Scientist: Which part of the target does this binder cover?

Colleague: It covers one continuous surface with two characters. One side is strand: small and greasy side chains, with an arginine among them. The other is the end of a helix running into a loop, rich in positive charge and exposed backbone. The target is a DUF3718 domain-containing protein from Chromatiaceae, and the binder is a nanobody. Every structure and every effect on binding discussed here comes from a prediction model, not from a laboratory test.

Scientist: Here are the two sequences, each numbered sequentially along its chain.

Target: MRVAWMGLALAATPALAQLALQAFEIVLARAGVSCDAIDRTQPIGTASSGDTLVAVACKNGERQVVRIHKNNSVSYMTTCSELKTRTGIACFENQ
Starting nanobody: QVQLVESGGGLVQAGGSLRLSCAASGFTISNKAMRWYRQAPGKEREWVAAIDSSSDETYYADSVKGRFTISRDNAKNTVYLQMNSLKPEDTAVYYCNVDIKIGPGKYRNYWGQGTQVTVSA

Structure prediction before any mutation:
Amino acid sequence: MRVAWMGLALAATPALAQLALQAFEIVLARAGVSCDAIDRTQPIGTASSGDTLVAVACKNGERQVVRIHKNNSVSYMTTCSELKTRTGIACFENQ
Amino acid sequence: QVQLVESGGGLVQAGGSLRLSCAASGFTISNKAMRWYRQAPGKEREWVAAIDSSSDETYYADSVKGRFTISRDNAKNTVYLQMNSLKPEDTAVYYCNVDIKIGPGKYRNYWGQGTQVTVSA
Repeated sequence: MRVAWMGLALAATPALAQLALQAFEIVLARAGVSCDAIDRTQPIGTASSGDTLVAVACKNGERQVVRIHKNNSVSYMTTCSELKTRTGIACFENQ
Repeated sequence: QVQLVESGGGLVQAGGSLRLSCAASGFTISNKAMRWYRQAPGKEREWVAAIDSSSDETYYADSVKGRFTISRDNAKNTVYLQMNSLKPEDTAVYYCNVDIKIGPGKYRNYWGQGTQVTVSA
């Protein structure tokens, strides 16, 4: 799934922001992870590959991590709890 | 006994570079998530960089990406933070950090004493 780069540009049009959220929903569904609806998202850092890590909070309480690759494709990475275990990175402040 | 000791801090002019070291003892860093945090006066401690325990991939806060590089030398049991193109806003005490598993789902967090980095205009 490819998503426009503009997911990080807050001044981007509402259509580009909507496409990014749709890409996150598709990727989570294809990964088989539970997410009823996205409540909020937060960029949480950049990998040495250049990929952007984005935390996704679902309304059902699930917290997931997706990657936005340099070519604007999106893939599922892991849960927020597993990311914390592997890297110490918190998905949201005050986790 | 787990210990983390940071060194390499100092006073540097804007645009300069420093390399911080974090010497670990009492555990092996090779399969641990090793992290750098910093705390500027009057601000909350913030995450700076991390090494993934399983893949050795490295991650950076947006404020430092492209300027800072975290690495480790497992033979020396030491983690490094190479800081280039330093700015006055990088002024802070820098801390090395690790979580060590002490039981099922239980971790103990360890911090070093910190090393001061001061970047003058």

Colleague: On the target, the strand side includes Thr46, Ala47, Leu53, Arg67 and Met77, and the helix end and loop run from Lys84 to Ile89. The binder's CDR2 does most of the work. Its Tyr59 lies across Ala47, Leu53, Met77, Thr87 and Ile89, its Asp52 pairs with Arg86, and its Glu57 pairs with Arg67. Backbone hydrogen bonds from Ser53, Thr58 and Tyr60 line the edge. Edits are tried on the parent sequence, and kept only if the prediction improves.

Scientist: Take Ala33Gln and Arg35Gln in CDR1 with Tyr59Ser in CDR2. Are they predicted to improve binding, or are they a liability?

Colleague: They're a liability, with a large predicted loss. In the parent sequence, Ala33 and Arg35 touch the target's Thr87, and Tyr59 covers the greasy patch. The mutant gives no reliable placement, so its new contacts can't be read. Serine is probably too small to fill tyrosine's place, but the three edits can't be separated.

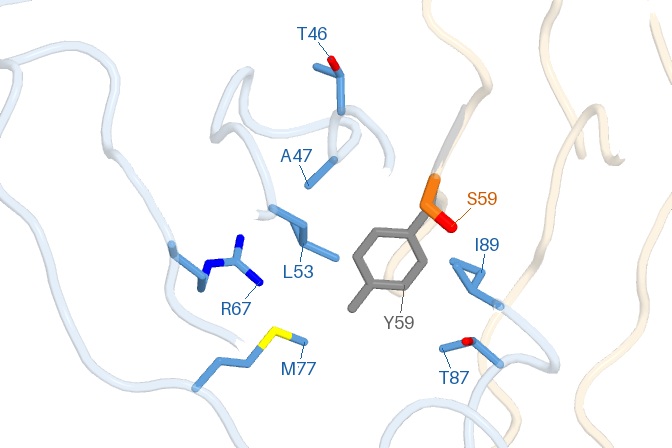
Tyr59Ser laid onto the earlier pose, with the old side chain gray, the new one orange and the target's residues, including Ala47, Leu53 and Ile89, blue. Throughout, dashed lines are the polar contacts of just the one model drawn; some don't hold up in repeat predictions, and the text doesn't count them.

Scientist: Should Tyr59Gln, on its own, be avoided?

Colleague: Yes, predicted binding drops sharply. This mutant isolates the position. Tyr59 rests on the target's Ala47, Leu53, Met77, Thr87 and Ile89, and with glutamine the model can't settle on a pose. A likely reason is that a polar, non-aromatic chain is a poor match for so greasy a surface.

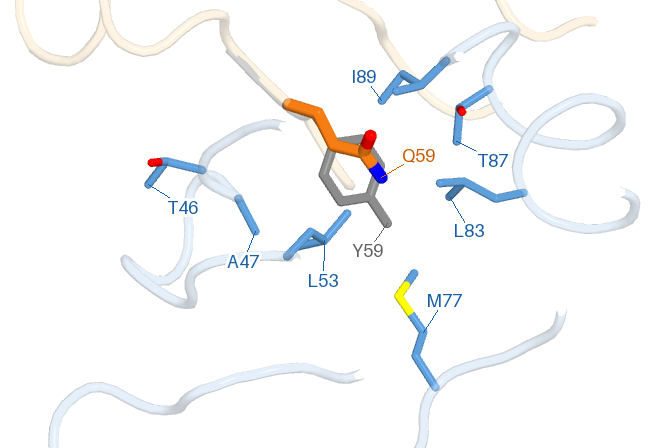
Tyr59Gln laid onto the earlier pose, beside the target's Ala47, Leu53, Met77 and Ile89.

Scientist: Do Ala50Asn, Asp52Glu and Tyr59His, all in CDR2, strengthen or weaken the complex with the target?

Colleague: They weaken it, by a wide margin in the prediction. Ala50 sits against the target's Thr87 and Ile89, and Asp52 makes a salt bridge with Arg86. Glutamate keeps that charge but is longer, while histidine is smaller and more polar than tyrosine. Any of these might hurt. The interface is no longer predicted with confidence, so the blame stays shared.

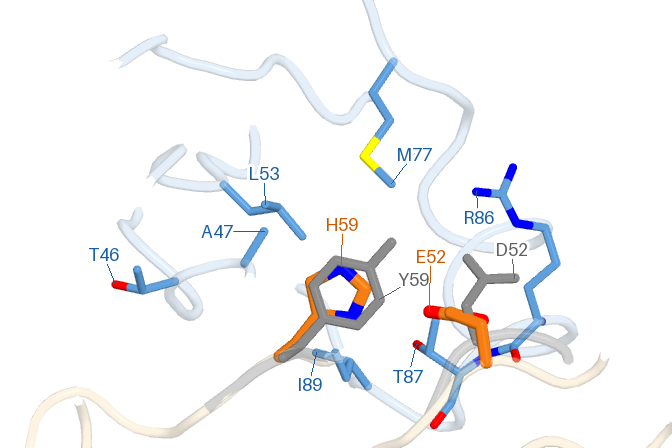
Tyr59His and Asp52Glu laid onto the earlier pose, near the target's Ala47, Leu53, Arg86 and Ile89.

Scientist: Next come Ala33Val, Ile51Leu and Tyr59Trp. Are they expected to improve binding, or are they a liability?

Colleague: They're a liability, again a large one by prediction. Ala33 touches the target's Thr87, Ile51 makes only marginal contact with Arg86 and Thr87, and Tyr59 holds the greasy patch. Tryptophan is aromatic too, so aromaticity alone doesn't rescue this mutant. Extra bulk at 33 or 59 may be the problem, though no edit is tested alone.

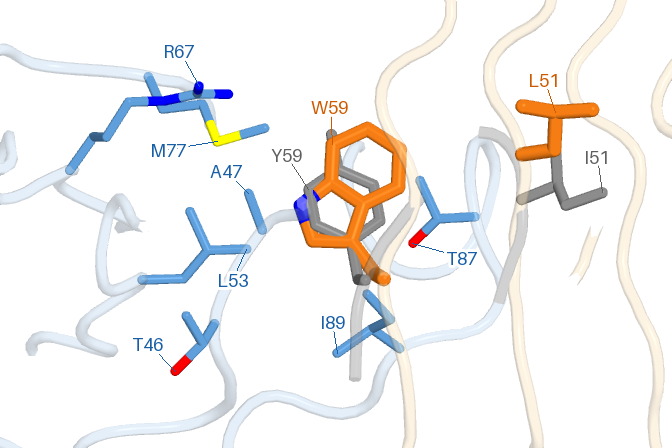
Tyr59Trp and Ile51Leu, with the target's Ala47, Leu53, Thr87 and Ile89.

Scientist: Should Asp52Glu and Glu57Phe in CDR2, with Lys101Arg in CDR3, be avoided?

Colleague: Yes, as a set; predicted binding falls steeply. Glu57 pairs with the target's Arg67 and lies against Ala47, and phenylalanine has no charge to offer that arginine. That is a plausible cause, but Asp52, the partner of Arg86, changes as well. Lys101 has no steady contact with the target to begin with. The mutant's own pose is too uncertain to interpret.

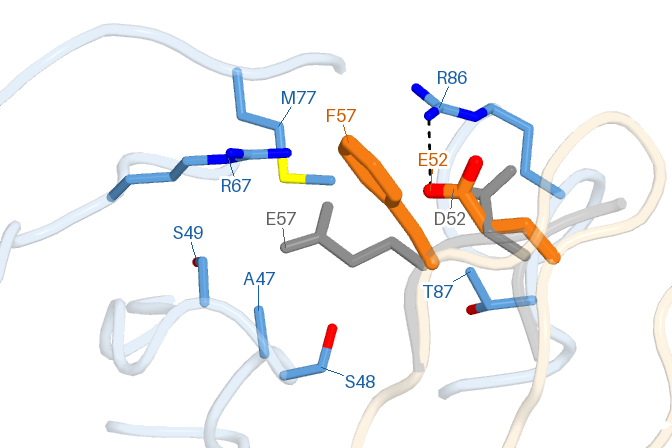
Asp52Glu and Glu57Phe, with the target's Ala47, Arg67, Arg86 and Thr87.

Scientist: Does Asp99Trp in CDR3 strengthen or weaken the complex with the target?

Colleague: It strengthens it, according to the prediction, and it joins the parent sequence. Asp99 makes no steady contact. Trp99 lies against the target's Lys84, Thr85 and Gly88, and its side chain hydrogen-bonds to the backbone of Lys84. Nearby, Ser54 gains contact with Arg86 and Tyr107 with Thr85, while Arg35 and Ala50 lose theirs with Thr87. The broad aromatic ring probably covers surface that aspartate left open.

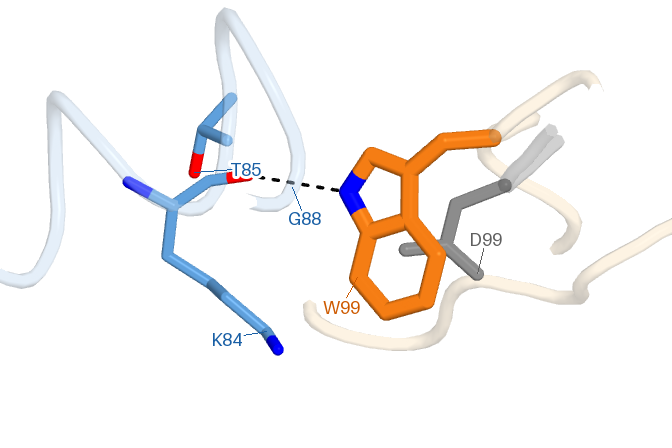
Asp99Trp, with the target's Lys84, Thr85 and Gly88.

Scientist: Back to CDR2 with Tyr59Lys alone. Is it predicted to improve binding, or is it a liability?

Colleague: It's a liability, and a large one in the prediction. Tyr59 still covers the target's Ala47, Leu53, Met77, Thr87 and Ile89 in the new parent sequence. Lysine leaves the model without a trustworthy pose. Putting a positive charge on a mostly greasy patch is the likely fault, and here no other edit shares the blame.

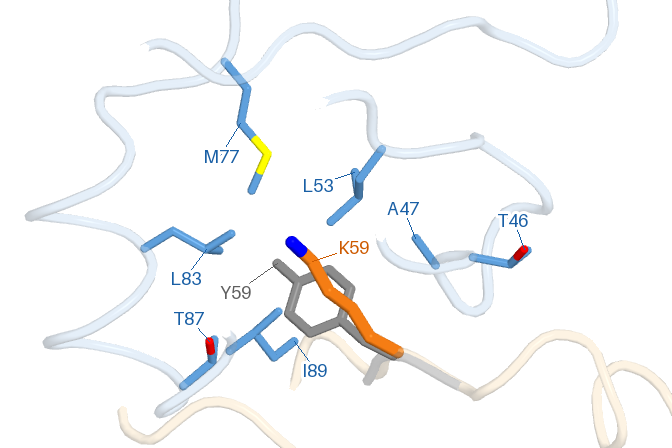
Tyr59Lys laid onto the earlier pose, beside the target's Ala47, Leu53, Met77 and Ile89.

Scientist: Should Arg35Leu, Ala50Leu and Ser53Asn be avoided?

Colleague: Yes, together they cost a great deal of predicted binding. In the parent sequence, Arg35's side chain hydrogen-bonds to the backbone of the target's Gly88, Ala50 touches Ile89, and Ser53 hydrogen-bonds to the backbone of Arg86 through both its own backbone and its side chain. Leucine at 35 can't hydrogen-bond through its side chain, which may matter. With three edits and no dependable pose, that remains a guess.

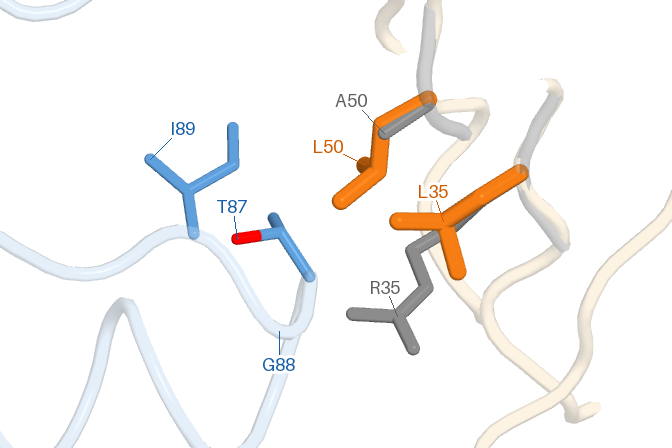
Arg35Leu and Ala50Leu laid onto the earlier pose, near the target's Thr87, Gly88 and Ile89.

Scientist: Does Ala33His in CDR1, made alone, strengthen or weaken the complex with the target?

Colleague: It weakens it, with a large predicted loss. Ala33 is a small residue resting on the target's Thr87. Histidine is bulkier and more polar, and probably doesn't fit there; the model loses confidence in the whole arrangement. Since nothing else changes, the loss belongs to this position.

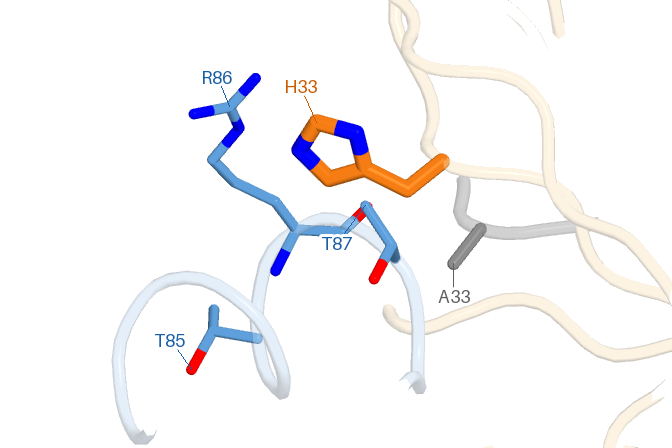
Ala33His, with the target's Thr85, Arg86 and Thr87.

Scientist: What about Ile51Leu, Asp52Ser and Tyr59Arg in CDR2? Are they predicted to improve binding, or are they a liability?

Colleague: They're a liability, and the predicted drop is large. Asp52Ser removes the negative charge that pairs with the target's Arg86, and Tyr59Arg puts a positive charge where an aromatic ring covers greasy residues. Both changes look unfavorable on charge grounds, but the mutant can't rank them. Ile51 has only a slight contact with Arg86 to lose.

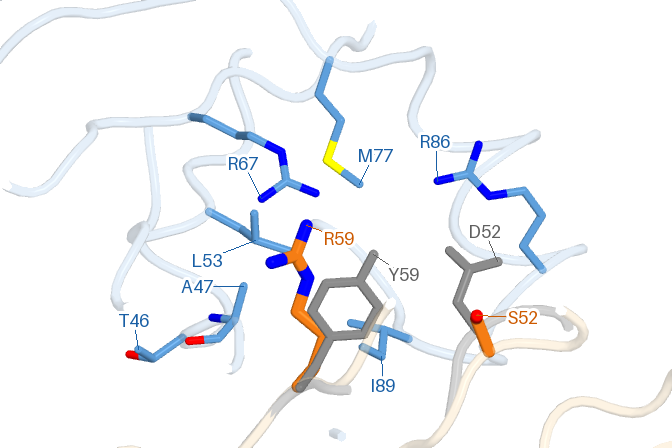
Tyr59Arg and Asp52Ser laid onto the earlier pose, near the target's Ala47, Leu53, Arg86 and Ile89.

Scientist: Should Ser53Asn, Tyr59Ala and Tyr107Val be avoided?

Colleague: Yes, predicted binding collapses with this set. Ser53 is bonded to the backbone of the target's Arg86, Tyr59 spans the greasy patch, and Tyr107 in CDR3 rests on Thr85. Alanine and valine are both much smaller than tyrosine, so lost coverage is a reasonable inference. How much each edit contributes is unknown.

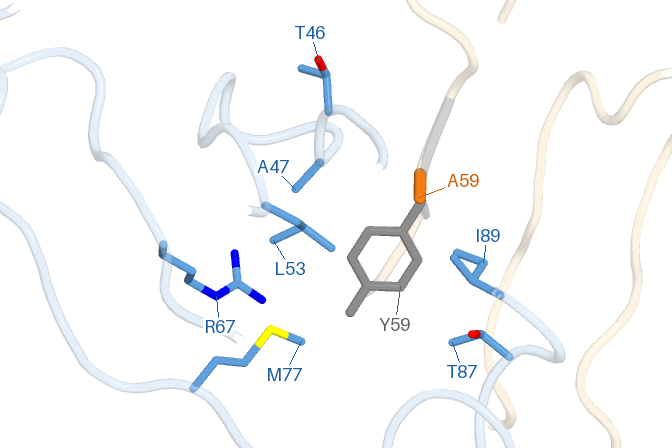
Tyr59Ala laid onto the earlier pose, with the target's Ala47, Leu53, Met77 and Ile89.

Scientist: Do Ser55Asp in CDR2 and Ile100Met in CDR3 strengthen or weaken the complex with the target?

Colleague: They strengthen it in the prediction, and both are carried forward. Ser55 has no steady contact, whereas Asp55 forms a salt bridge with the target's Arg86. Ser54 now hydrogen-bonds to that arginine, though it and Ser53 no longer lie against it. Opposite charges make Asp55 the likelier contributor, since residue 100 touches nothing before or after, but the two aren't tested apart.

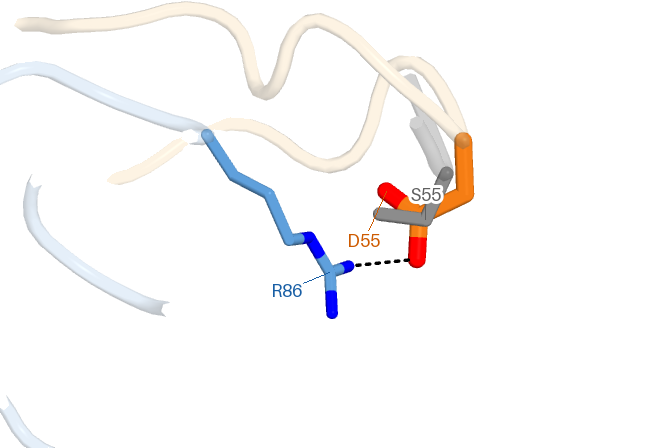
Ser55Asp, with the target's Arg86.

Scientist: Now CDR3 again, with Trp99Ser and Tyr107Ser. Are they expected to improve binding, or are they a liability?

Colleague: They're a liability, with a large predicted loss. Trp99 gives up its contacts with the target's Lys84 and Gly88, including the hydrogen bond to Lys84's backbone, and Tyr107 gives up Thr85. Neither serine makes a steady contact. Ala50 regains Thr87, which evidently doesn't compensate. Two small residues probably leave this end uncovered, though the pair can't be split.

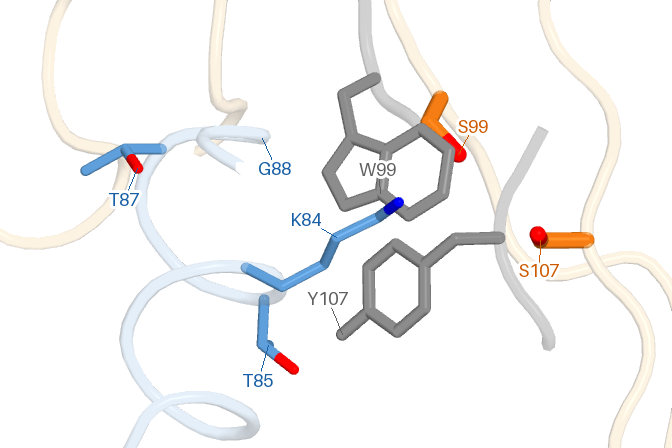
Trp99Ser and Tyr107Ser, with the target's Lys84, Thr85, Thr87 and Gly88.

Scientist: Should Ile29Val and Met34Asn in CDR1, with Asp55Asn in CDR2, be avoided?

Colleague: No, the set boosts predicted binding, and all three edits enter the parent sequence. That is surprising, because Asn55 loses the salt bridge and only grazes the target's Arg86. Ser54 again lies against Arg86, and Trp99 adds a hydrogen bond to Thr85's backbone, while Tyr59 loses Met77. Residues 29 and 34 touch nothing before or after. The contacts don't fully explain the gain.

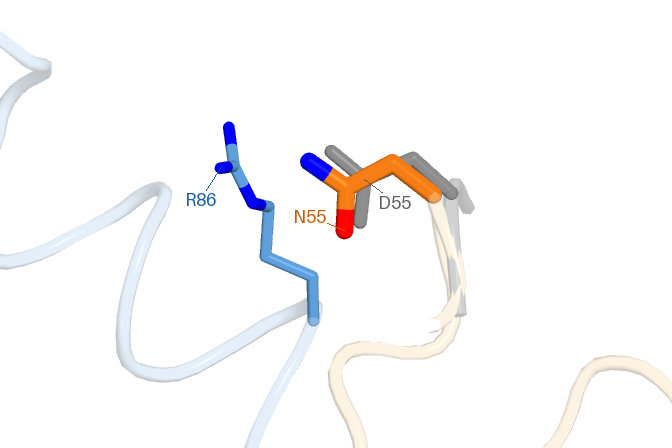
Asp55Asn, with the target's Arg86.

Scientist: Do Asp52Met, Ser53His and Tyr59Phe strengthen or weaken the complex with the target?

Colleague: They weaken it severely, by prediction. Methionine can't replace Asp52's salt bridge with the target's Arg86, which is a likely part of the loss. Ser53 also bonds to Arg86's backbone, and histidine is much larger. Phenylalanine keeps the ring at 59, next to Ala47, Leu53 and Thr87, so whether that edit does harm is unclear. No pose is reliable enough to tell.

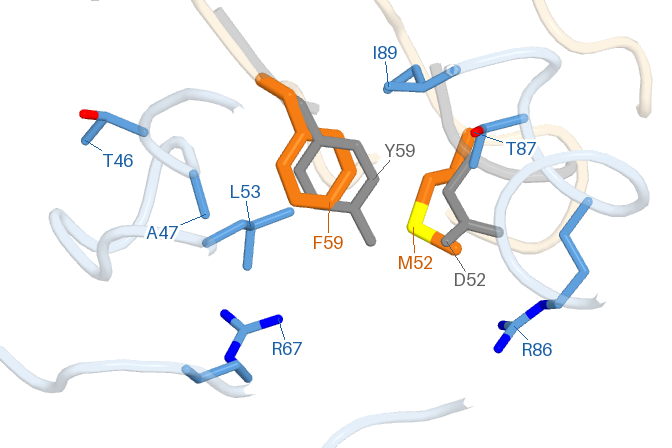
Tyr59Phe and Asp52Met, with the target's Ala47, Leu53, Arg86 and Ile89.

Scientist: And Arg35Lys in CDR1, by itself: is it predicted to improve binding, or is it a liability?

Colleague: Neither; it's predicted to be neutral, so the parent sequence keeps Arg35. Lysine retains the side-chain hydrogen bonds to the backbone of the target's Thr87 and Gly88 but loses contact along Gly88. Trp47 gains Gly45 and Trp99 gains Thr87. Both side chains are long and positively charged, which probably explains why they're interchangeable here.

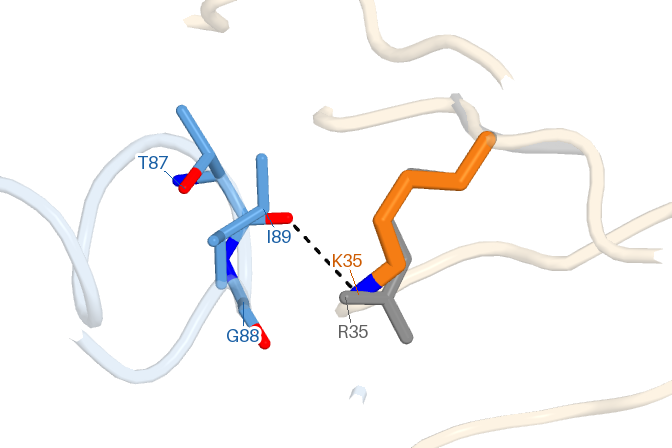
Arg35Lys, with the target's Thr87, Gly88 and Ile89.

Scientist: Which sequence is the overall best, then?

Colleague: The parent sequence as it now stands, with Ile29Val, Met34Asn, Ser55Asn, Asp99Trp and Ile100Met relative to the start. It is predicted to be far better than the starting nanobody, with a confidently modelled interface.

Final nanobody: QVQLVESGGGLVQAGGSLRLSCAASGFTVSNKANRWYRQAPGKEREWVAAIDSSNDETYYADSVKGRFTISRDNAKNTVYLQMNSLKPEDTAVYYCNVWMKIGPGKYRNYWGQGTQVTVSA

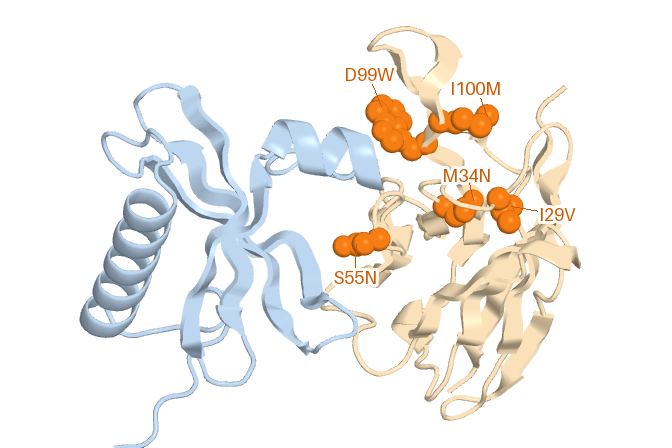
The whole final complex, with the target pale blue, the binder pale orange and the side chains that differ from the start as orange spheres.

Scientist: What does this target want from a binder?

Colleague: The predictions favor tyrosine at 59, over the target's Ala47, Leu53 and Thr87. Every replacement tried there coincides with a large loss, though only glutamine and lysine are tested alone. Position 33 favors small alanine against Thr87: histidine fails alone, and glutamine and valine fail in company.

At 99, a large aromatic residue suits the surface around Lys84, Thr85 and Gly88. Tyr107 probably helps beside it, but is never tested alone.

The arginines call for acids: Asp52 for Arg86 and Glu57 for Arg67. Swaps at both fail only within sets, so that advice is less certain. A further acid at 55 isn't essential, since asparagine there belongs to the best design. Small Ser53 and Ala50 are also safer kept, with the same doubt. Position 35 accepts arginine or lysine, which both reach the backbone of Thr87 and Gly88.

So what the predictions advise against is polar or charged chains on the greasy patch, bulk at 33, and small residues replacing the CDR3 aromatics together.